Engineer: The target is an alpha/beta hydrolase from Candidatus Andersenbacteria.

Its sequence: MKLFIALDTNEYNLEKGVTPINLTWKHNGIKDWCSNAKFTRNDIVMGHSIGAAIALIVAEKNPPKELHLYSPSPIFTETVNLPGKNFLRLIGKKRRKEILPIPSVTCSVTVYVGELEHPAMKKTAEIIARKLHAKLVVISGKNHKNILEEIA

The starting design, a 71-residue minibinder: GPIYISSKDVENEEMLKEVYKTAVKMGYSPEDAKKIARKLREILEERKEDGDEELLPVEDAVKNTALIAGV

Modelled complex:
């Protein structure tokens, strides 16, 4: 199946045949986000922003067929300081304690980021792609929102 | 000077309007600015439940909310 993981997936315009995996801020931390994201080796998994980061975490123990990470949010130990200290304060005490290193995965991974995105997002994508030995695709003329015009 | 928001502002409609205005000033569409404000309110609700009253500059709160949301 083709699966799409994001915060508040009903705010996205998804193509037919794409099944949403909805995350909300009312979920109790990163662990709860992960428990709501289930996929198998036959799935093509796409994630955006926080959903991309969660898909990567889940993929360590449950690798899909393909993993496509669009503008992954900087919630790993290697990236969390890139936006500055107020990012950590925003995500709150519970999620701060759950931040882990970028995991190793055995599946095919491609990382996408818009050329016009905040430097912290571009650097996050670079770090993730390098650690995973994954393809990095910098999409010309795209920002954090409109990078998804290619999947929705 | 800078405007600040905290979990004490979760039901403060004037502060939520300030978040919206700030997002528009930073270049977000009115639709996306509304999404940011709603998402930030959810984040502040969680922080209130956790007893976290730390002040956040509104500009940073808008930016950082957008980094984790689809806007």
């Amino acid at each position: 199946m083709k699966l799409f993981i994001a915060l508040d997936t009903n705010e996205y315009n998804l193509e037919k045949g794409v099944t949403p995996i909805n995350l909300t801020w009312k979920h109790n931390g990163i662990k709860d986000w992960c428990s709501n994201a289930k996929f198998t080796r036959n799935d093509i998994v796409m994630g955006h922003s926080i959903g991309a980061a969660i898909a990567l975490i889940v993929a360590e123990k449950n690798p899909p067929k393909e993993l496509h990470l669009y503008s992954p949010s900087p919630i790993f130990t290697e990236t969390v300081n890139l936006p500055g200290k107020n990012f950590l304060r925003l995500i709150g005490k519970k999620r701060r304690k759950e931040i882990l290193p970028i995991p190793s995965v055995t599946c095919s991974v491609t990382v996408y980021v818009g050329e016009l995105e905040h430097p912290a997002m571009k650097k996050t994508a670079e770090i993730i792609a390098r650690k995973l030995h994954a393809k990095l695709v910098v999409i010309s003329g795209k920002n954090h929102k409109n990078i998804l015009e290619e999947i929705a | 000077g800078p405007i600040y928001i905290s979990s004490k502002d979760v039901e403060n409609e004037e502060m939520l309007k300030e978040v919206y205005k700030t997002a528009v000033k930073m270049g977000y569409s009115p639709e996306d600015a509304k999404k940011i404000a709603r998402k930030l309110r959810e984040i502040l609700e969680e922080r209130k439940e956790d007893g976290d009253e730390e002040l956040l500059p509104v500009e940073d709160a808008v930016k950082n909310t957008a980094l984790i949301a689809g806007v």

What is the site like?

Analyst: The target offers a hydrophobic patch including Trp25, Phe87 and Leu90, along with charged residues such as Asp8, Arg89, Arg95 and Lys145. All structures and binding outcomes here are computed, not measured.

Engineer: Is binding better after mutating isoleucine 43 to methionine, in the binder's second helix?

Analyst: No, it's predicted to be far worse. Both side chains rest against target Trp25 and Leu90, but binder Glu46 loses its hydrogen bond to Trp25. Flexible methionine may hold this patch less firmly than branched isoleucine.

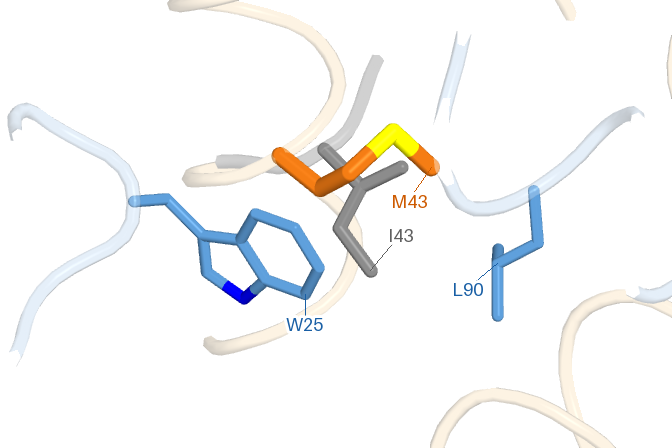
Isoleucine 43 (gray) to methionine (orange), with target Trp25 and Leu90 (blue). These views use one predicted model apiece and draw its polar contacts as dashes; the description keeps to bonds found in a majority of the models.

Engineer: What is the expected outcome of isoleucine 43 to phenylalanine?

Analyst: Likely much impaired relative to the start. The ring meets the same target residues, and the hydrogen bond to Trp25 again disappears. Its bulk may be a poor fit.

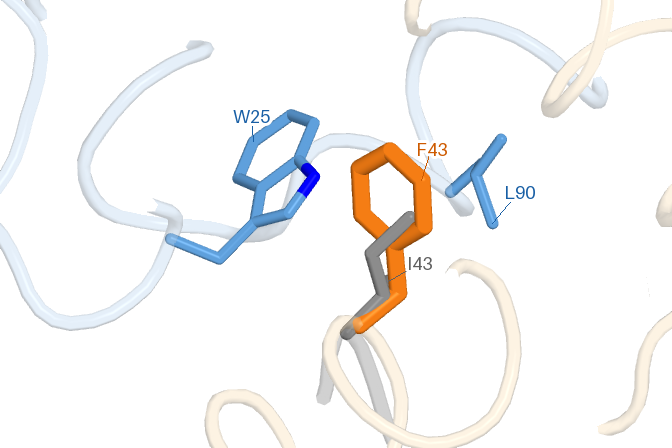
Isoleucine 43 to phenylalanine, beside target Trp25 and Leu90.

Engineer: Is binding lower or higher after glutamate 46 to aspartate, a turn further along?

Analyst: Higher, by prediction, making this the best design so far. Aspartate gives up the hydrogen bond to target Trp25 but still lies against it, keeps the salt bridge to Arg95 and adds one to Lys94. The shorter acid may sit better beside these basic residues.

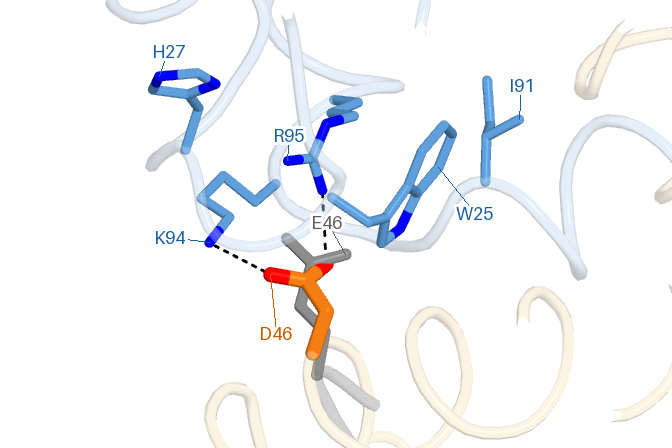
Glutamate 46 to aspartate, with target Trp25, Lys94 and Arg95.

Engineer: On that design, does isoleucine 43 to alanine disrupt association?

Analyst: Yes, severely in the model. Alanine touches target Trp25 but cannot reach Leu90, probably leaving the patch underfilled.

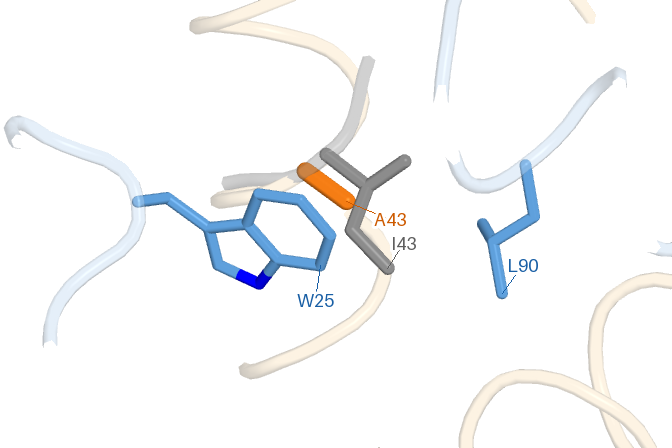
Isoleucine 43 to alanine, near target Trp25 and Leu90.

Engineer: Do aspartate 32 to serine, leucine 55 to lysine and alanine 61 to valine together make a gain-of-binding variant?

Analyst: Yes, it gains predicted binding, and all three carry forward. In the second helix, Ser32 replaces a salt bridge to target Lys145 with a hydrogen bond, while binder Glu31 takes over the bridge. Loop position 55 has no lasting contact, and third-helix position 61 only grazes target Leu90, before and after. No single mutation can take the credit.

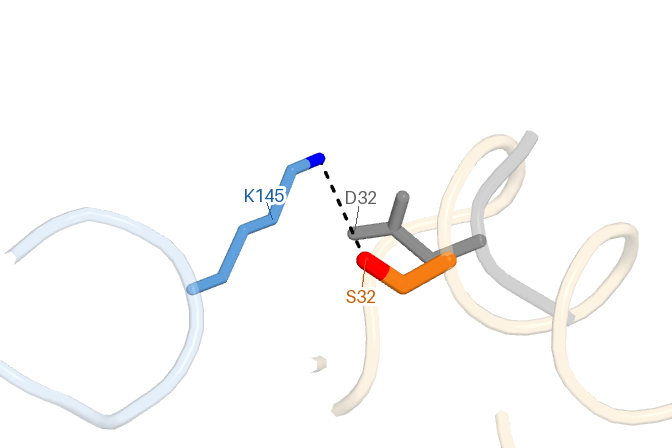
Aspartate 32 to serine, with target Lys145.

Engineer: Is binding better after alanine 37 to valine, proline 57 to leucine and lysine 63 to glutamate?

Analyst: Not better; it's predicted to be about unchanged, so they aren't kept. In the third helix, Glu63 gains a hydrogen bond to target His118. Val37 stays clear of the target, and loop position 57 loses its faint touch on target Asn86.

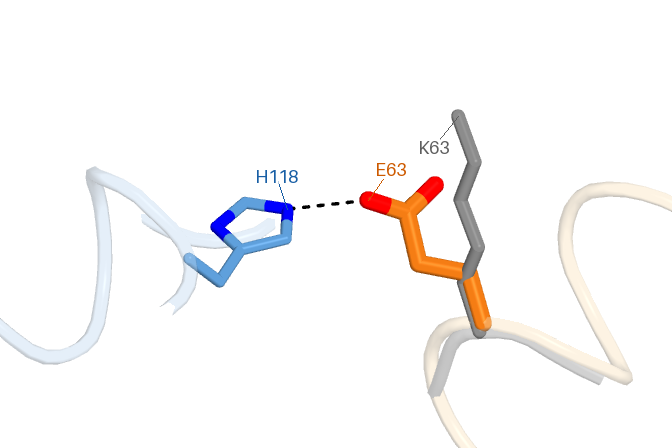
Lysine 63 to glutamate, with target His118.

Engineer: What should we expect from glycine 70 to asparagine, in the binder's tail?

Analyst: Likely weaker binding than the best design so far. Glycine skims target His48, Ser49, His144 and Lys145. Asparagine settles against His48, but contacts from the binder's second helix to target Glu11 and Lys145 go, suggesting that a side chain here shifts the binder.

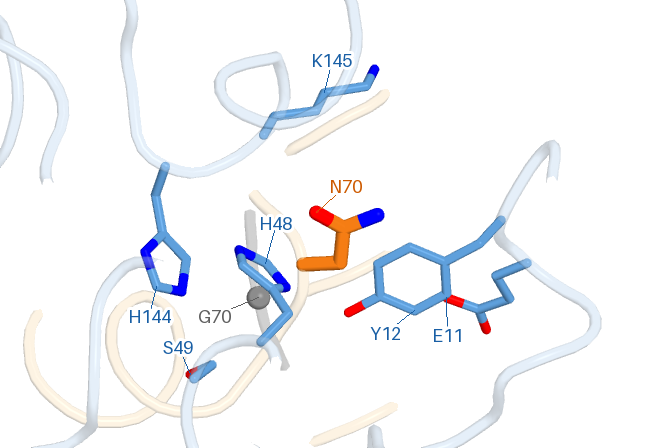
Glycine 70 to asparagine, among target Glu11, His48 and Lys145.

Engineer: Is binding lower or higher after leucine 67 to valine, in the third helix?

Analyst: Lower, as modelled. Backbone hydrogen bonds to target Ser49 and His144 persist, as does packing with Met121, so the local contacts don't explain it. Elsewhere, binder Arg38 loses its salt bridge to target Glu11.

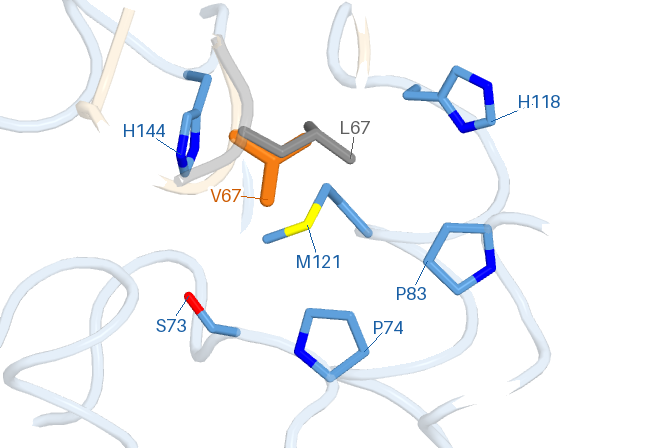
Leucine 67 to valine, near target Met121 and His144.

Engineer: Does the neighboring mutation, isoleucine 68 to leucine, disrupt association?

Analyst: Yes, predicted association weakens. Leucine keeps contact with target Trp25, Phe87 and Ile91 and adds Ile50, yet binder Ser32 and Glu42 lose contacts. Branching may matter as well as hydrophobicity.

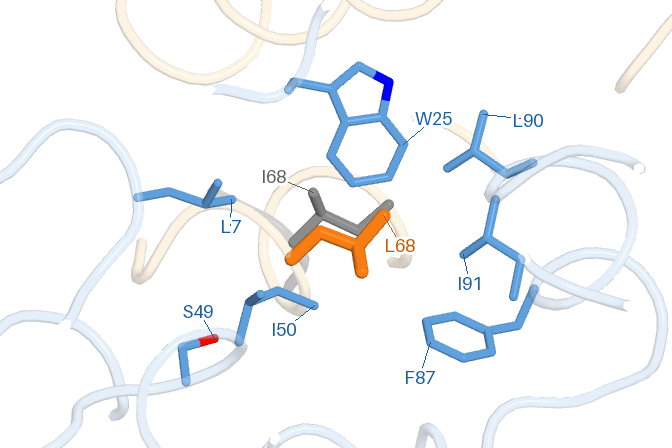
Isoleucine 68 to leucine, among target Trp25, Ile50, Phe87 and Ile91.

Engineer: Should aspartate 46 to tryptophan count as a gain of binding?

Analyst: No, the computed loss is large. Tryptophan lies against target Trp25 and Arg95, but that packing apparently cannot replace the salt bridge to Arg95.

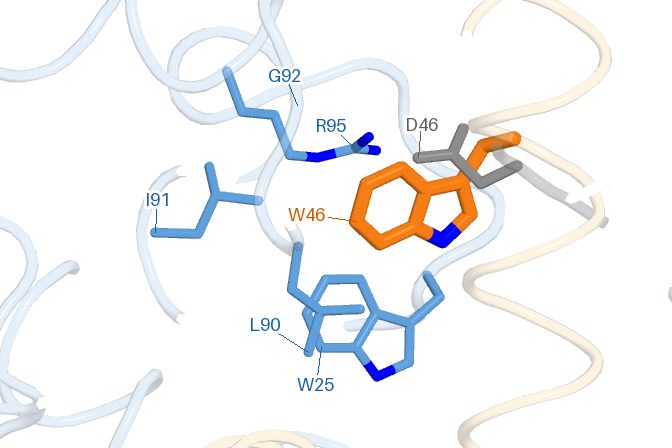
Aspartate 46 to tryptophan, with target Trp25 and Arg95.

Engineer: Is binding better after glycine 70 to proline, or not?

Analyst: It's predicted to be much worse. Proline meets target Tyr12, while the binder's second helix loses contacts with target Glu11, Trp25 and Lys145. The rigid ring may forbid a backbone shape that glycine allows.

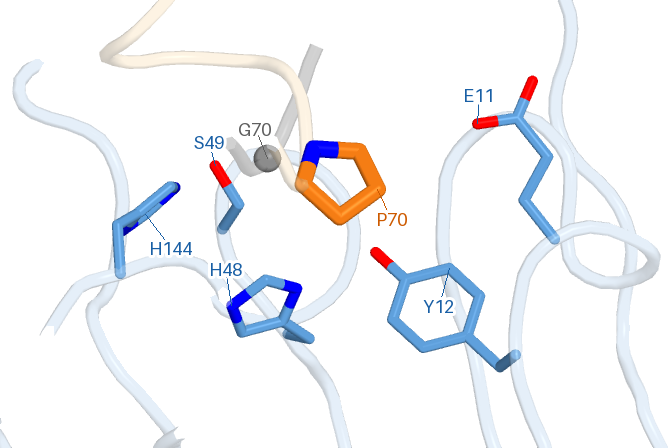
Glycine 70 to proline, near target Glu11, Tyr12 and His48.

Engineer: How is lysine 39 to methionine, in the second helix, expected to fare?

Analyst: Likely comparable to the best design so far, so lysine stays. A salt bridge to target Asp8 gives way to packing against Trp25, perhaps an even trade.

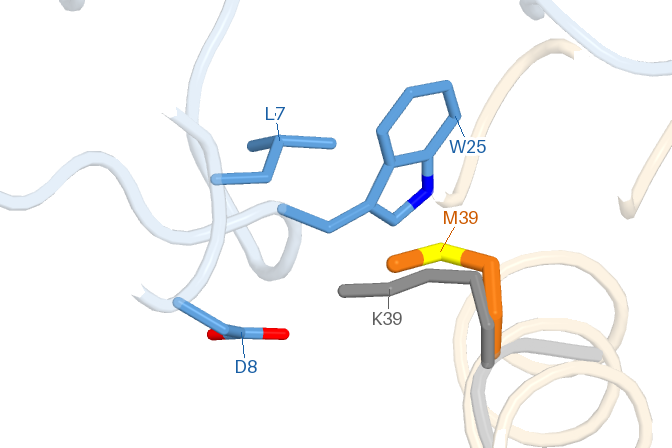
Lysine 39 to methionine, with target Asp8 and Trp25.

Engineer: Is binding lower or higher with glutamate 54 to lysine, alanine 66 to lysine and leucine 67 to isoleucine?

Analyst: Far lower, by prediction. Loop position 54 trades its salt bridge with target Arg89 for a like-charge encounter. Lys66 leans on target His144, and Ile67 moves a backbone hydrogen bond from that histidine to target Ser73. Repulsion is a plausible cause, but this trial doesn't isolate it.

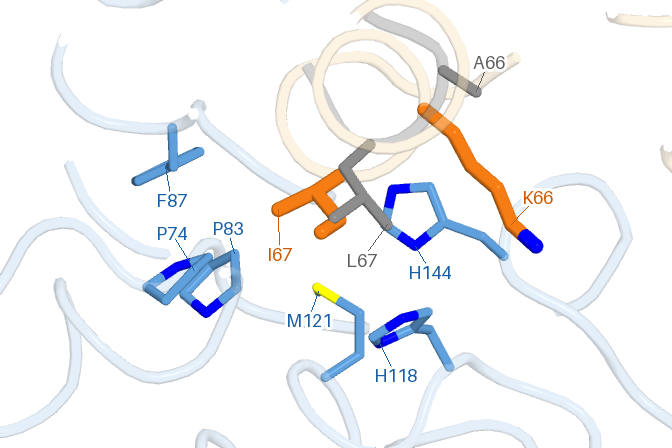
Leucine 67 to isoleucine and alanine 66 to lysine, near target Phe87, Met121 and His144.

Engineer: Does mutating aspartate 46, glycine 70 and valine 71 all to tyrosine disrupt association?

Analyst: Yes, modelled association suffers greatly. Tyr46 forms hydrogen bonds to the target backbone at Leu90 and Ile91 but forfeits the Arg95 salt bridge. Tyr70 presses against target Glu11, Tyr12 and His48, among others, while Tyr71 hardly engages. Lost charge and a crowded tail could both contribute.

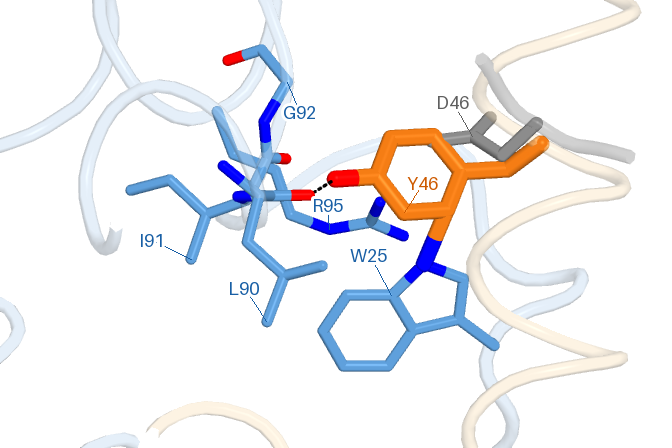
Aspartate 46 to tyrosine, with target Trp25, Leu90, Ile91 and Arg95.

Engineer: Is arginine 47 to glutamate, in the second helix, a gain-of-binding mutation?

Analyst: No, predicted binding drops sharply. Although arginine sits near the like charge of target Arg96, it donates a hydrogen bond to the backbone of Arg89. Glutamate loses this and touches target Gly92 instead, and binder Leu56 comes away from target Arg89 and Leu90. The arginine seems to anchor this region.

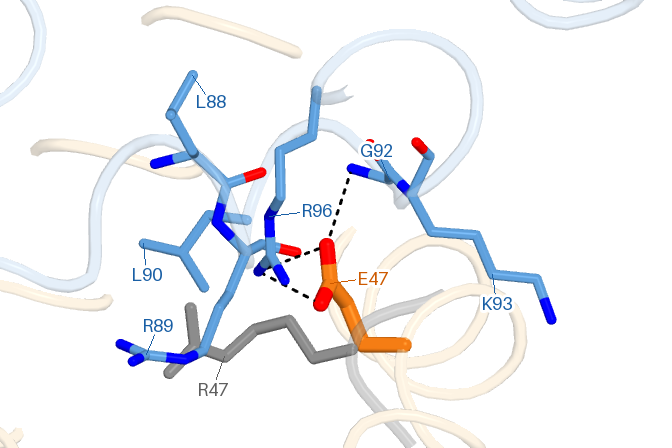
Arginine 47 to glutamate, with the old binder overlaid on the new pose, near target Arg89, Gly92 and Arg96.

Engineer: What is the expected outcome of aspartate 50 to asparagine, further along that helix?

Analyst: Likely comparable binding, and it isn't adopted. Either residue only brushes target Lys93, with asparagine also grazing Lys94, so this charge probably matters little.

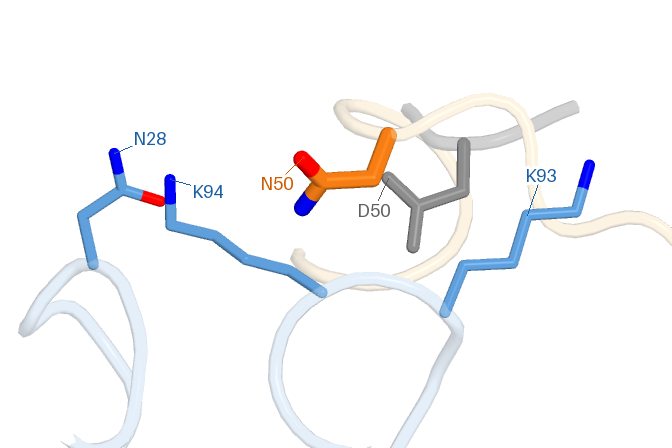
Aspartate 50 to asparagine, near target Lys93 and Lys94.

Engineer: Is binding lower or higher after aspartate 46 to serine, aspartate 60 to isoleucine and asparagine 64 to threonine?

Analyst: Lower, in the prediction. Ser46 offers target Arg95 a hydrogen bond in place of a salt bridge. In the third helix, Ile60 still touches target Asn86 but loses the hydrogen bond, and Thr64 keeps the packing against target Phe87 and Leu90. Either polar change might be responsible.

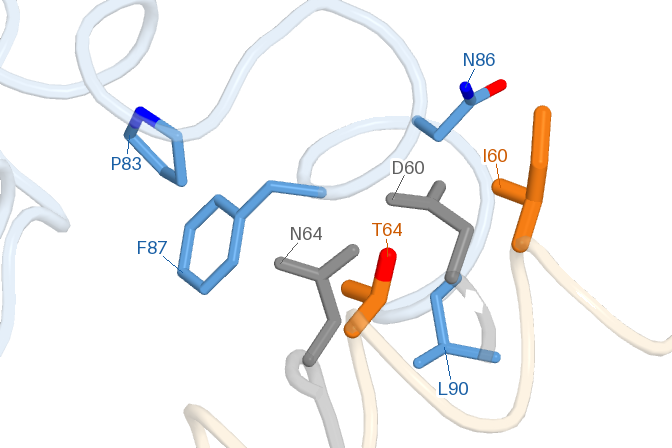
Asparagine 64 to threonine and aspartate 60 to isoleucine, with target Asn86, Phe87 and Leu90.

Engineer: Which design is best overall?

Analyst: The one combining aspartate 32 to serine, glutamate 46 to aspartate, leucine 55 to lysine and alanine 61 to valine. It is predicted to bind better than the start, and its interface is modelled with confidence.

Its sequence: GPIYISSKDVENEEMLKEVYKTAVKMGYSPESAKKIARKLREILEDRKEDGDEEKLPVEDVVKNTALIAGV

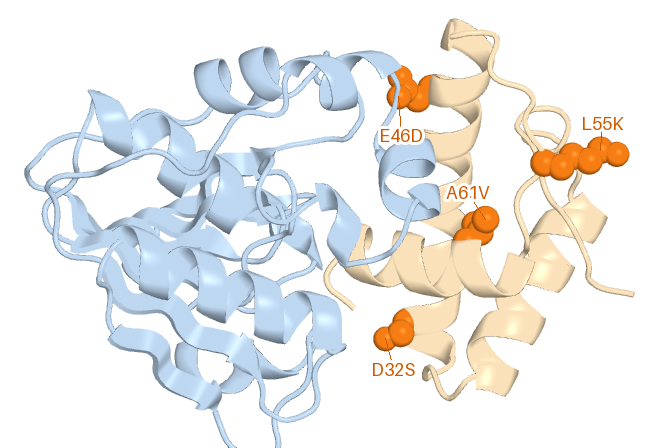
The final complex, with the target pale blue, the binder pale orange and the changed side chains as orange spheres.

Engineer: So what does this target want from a binder?

Analyst: The predictions favor isoleucine at binder positions 43 and 68, against the hydrophobic patch around target Trp25, with leucine at 67 and glycine at 70. Around that core, they favor a short acid at 46 facing target Arg95, and an arginine at 47 bonding to the target backbone. The best design also pairs binder Glu54 with target Arg89, Asp60 with target Asn86, and Glu31 and Ser32 with target Lys145, though no trial isolates those contributions.

Binder positions 39 and 50 appear more tolerant. The predictions argue against reshaping the core side chains, even conservatively, enlarging position 70, removing the acid at 46 or reversing the charge at 47.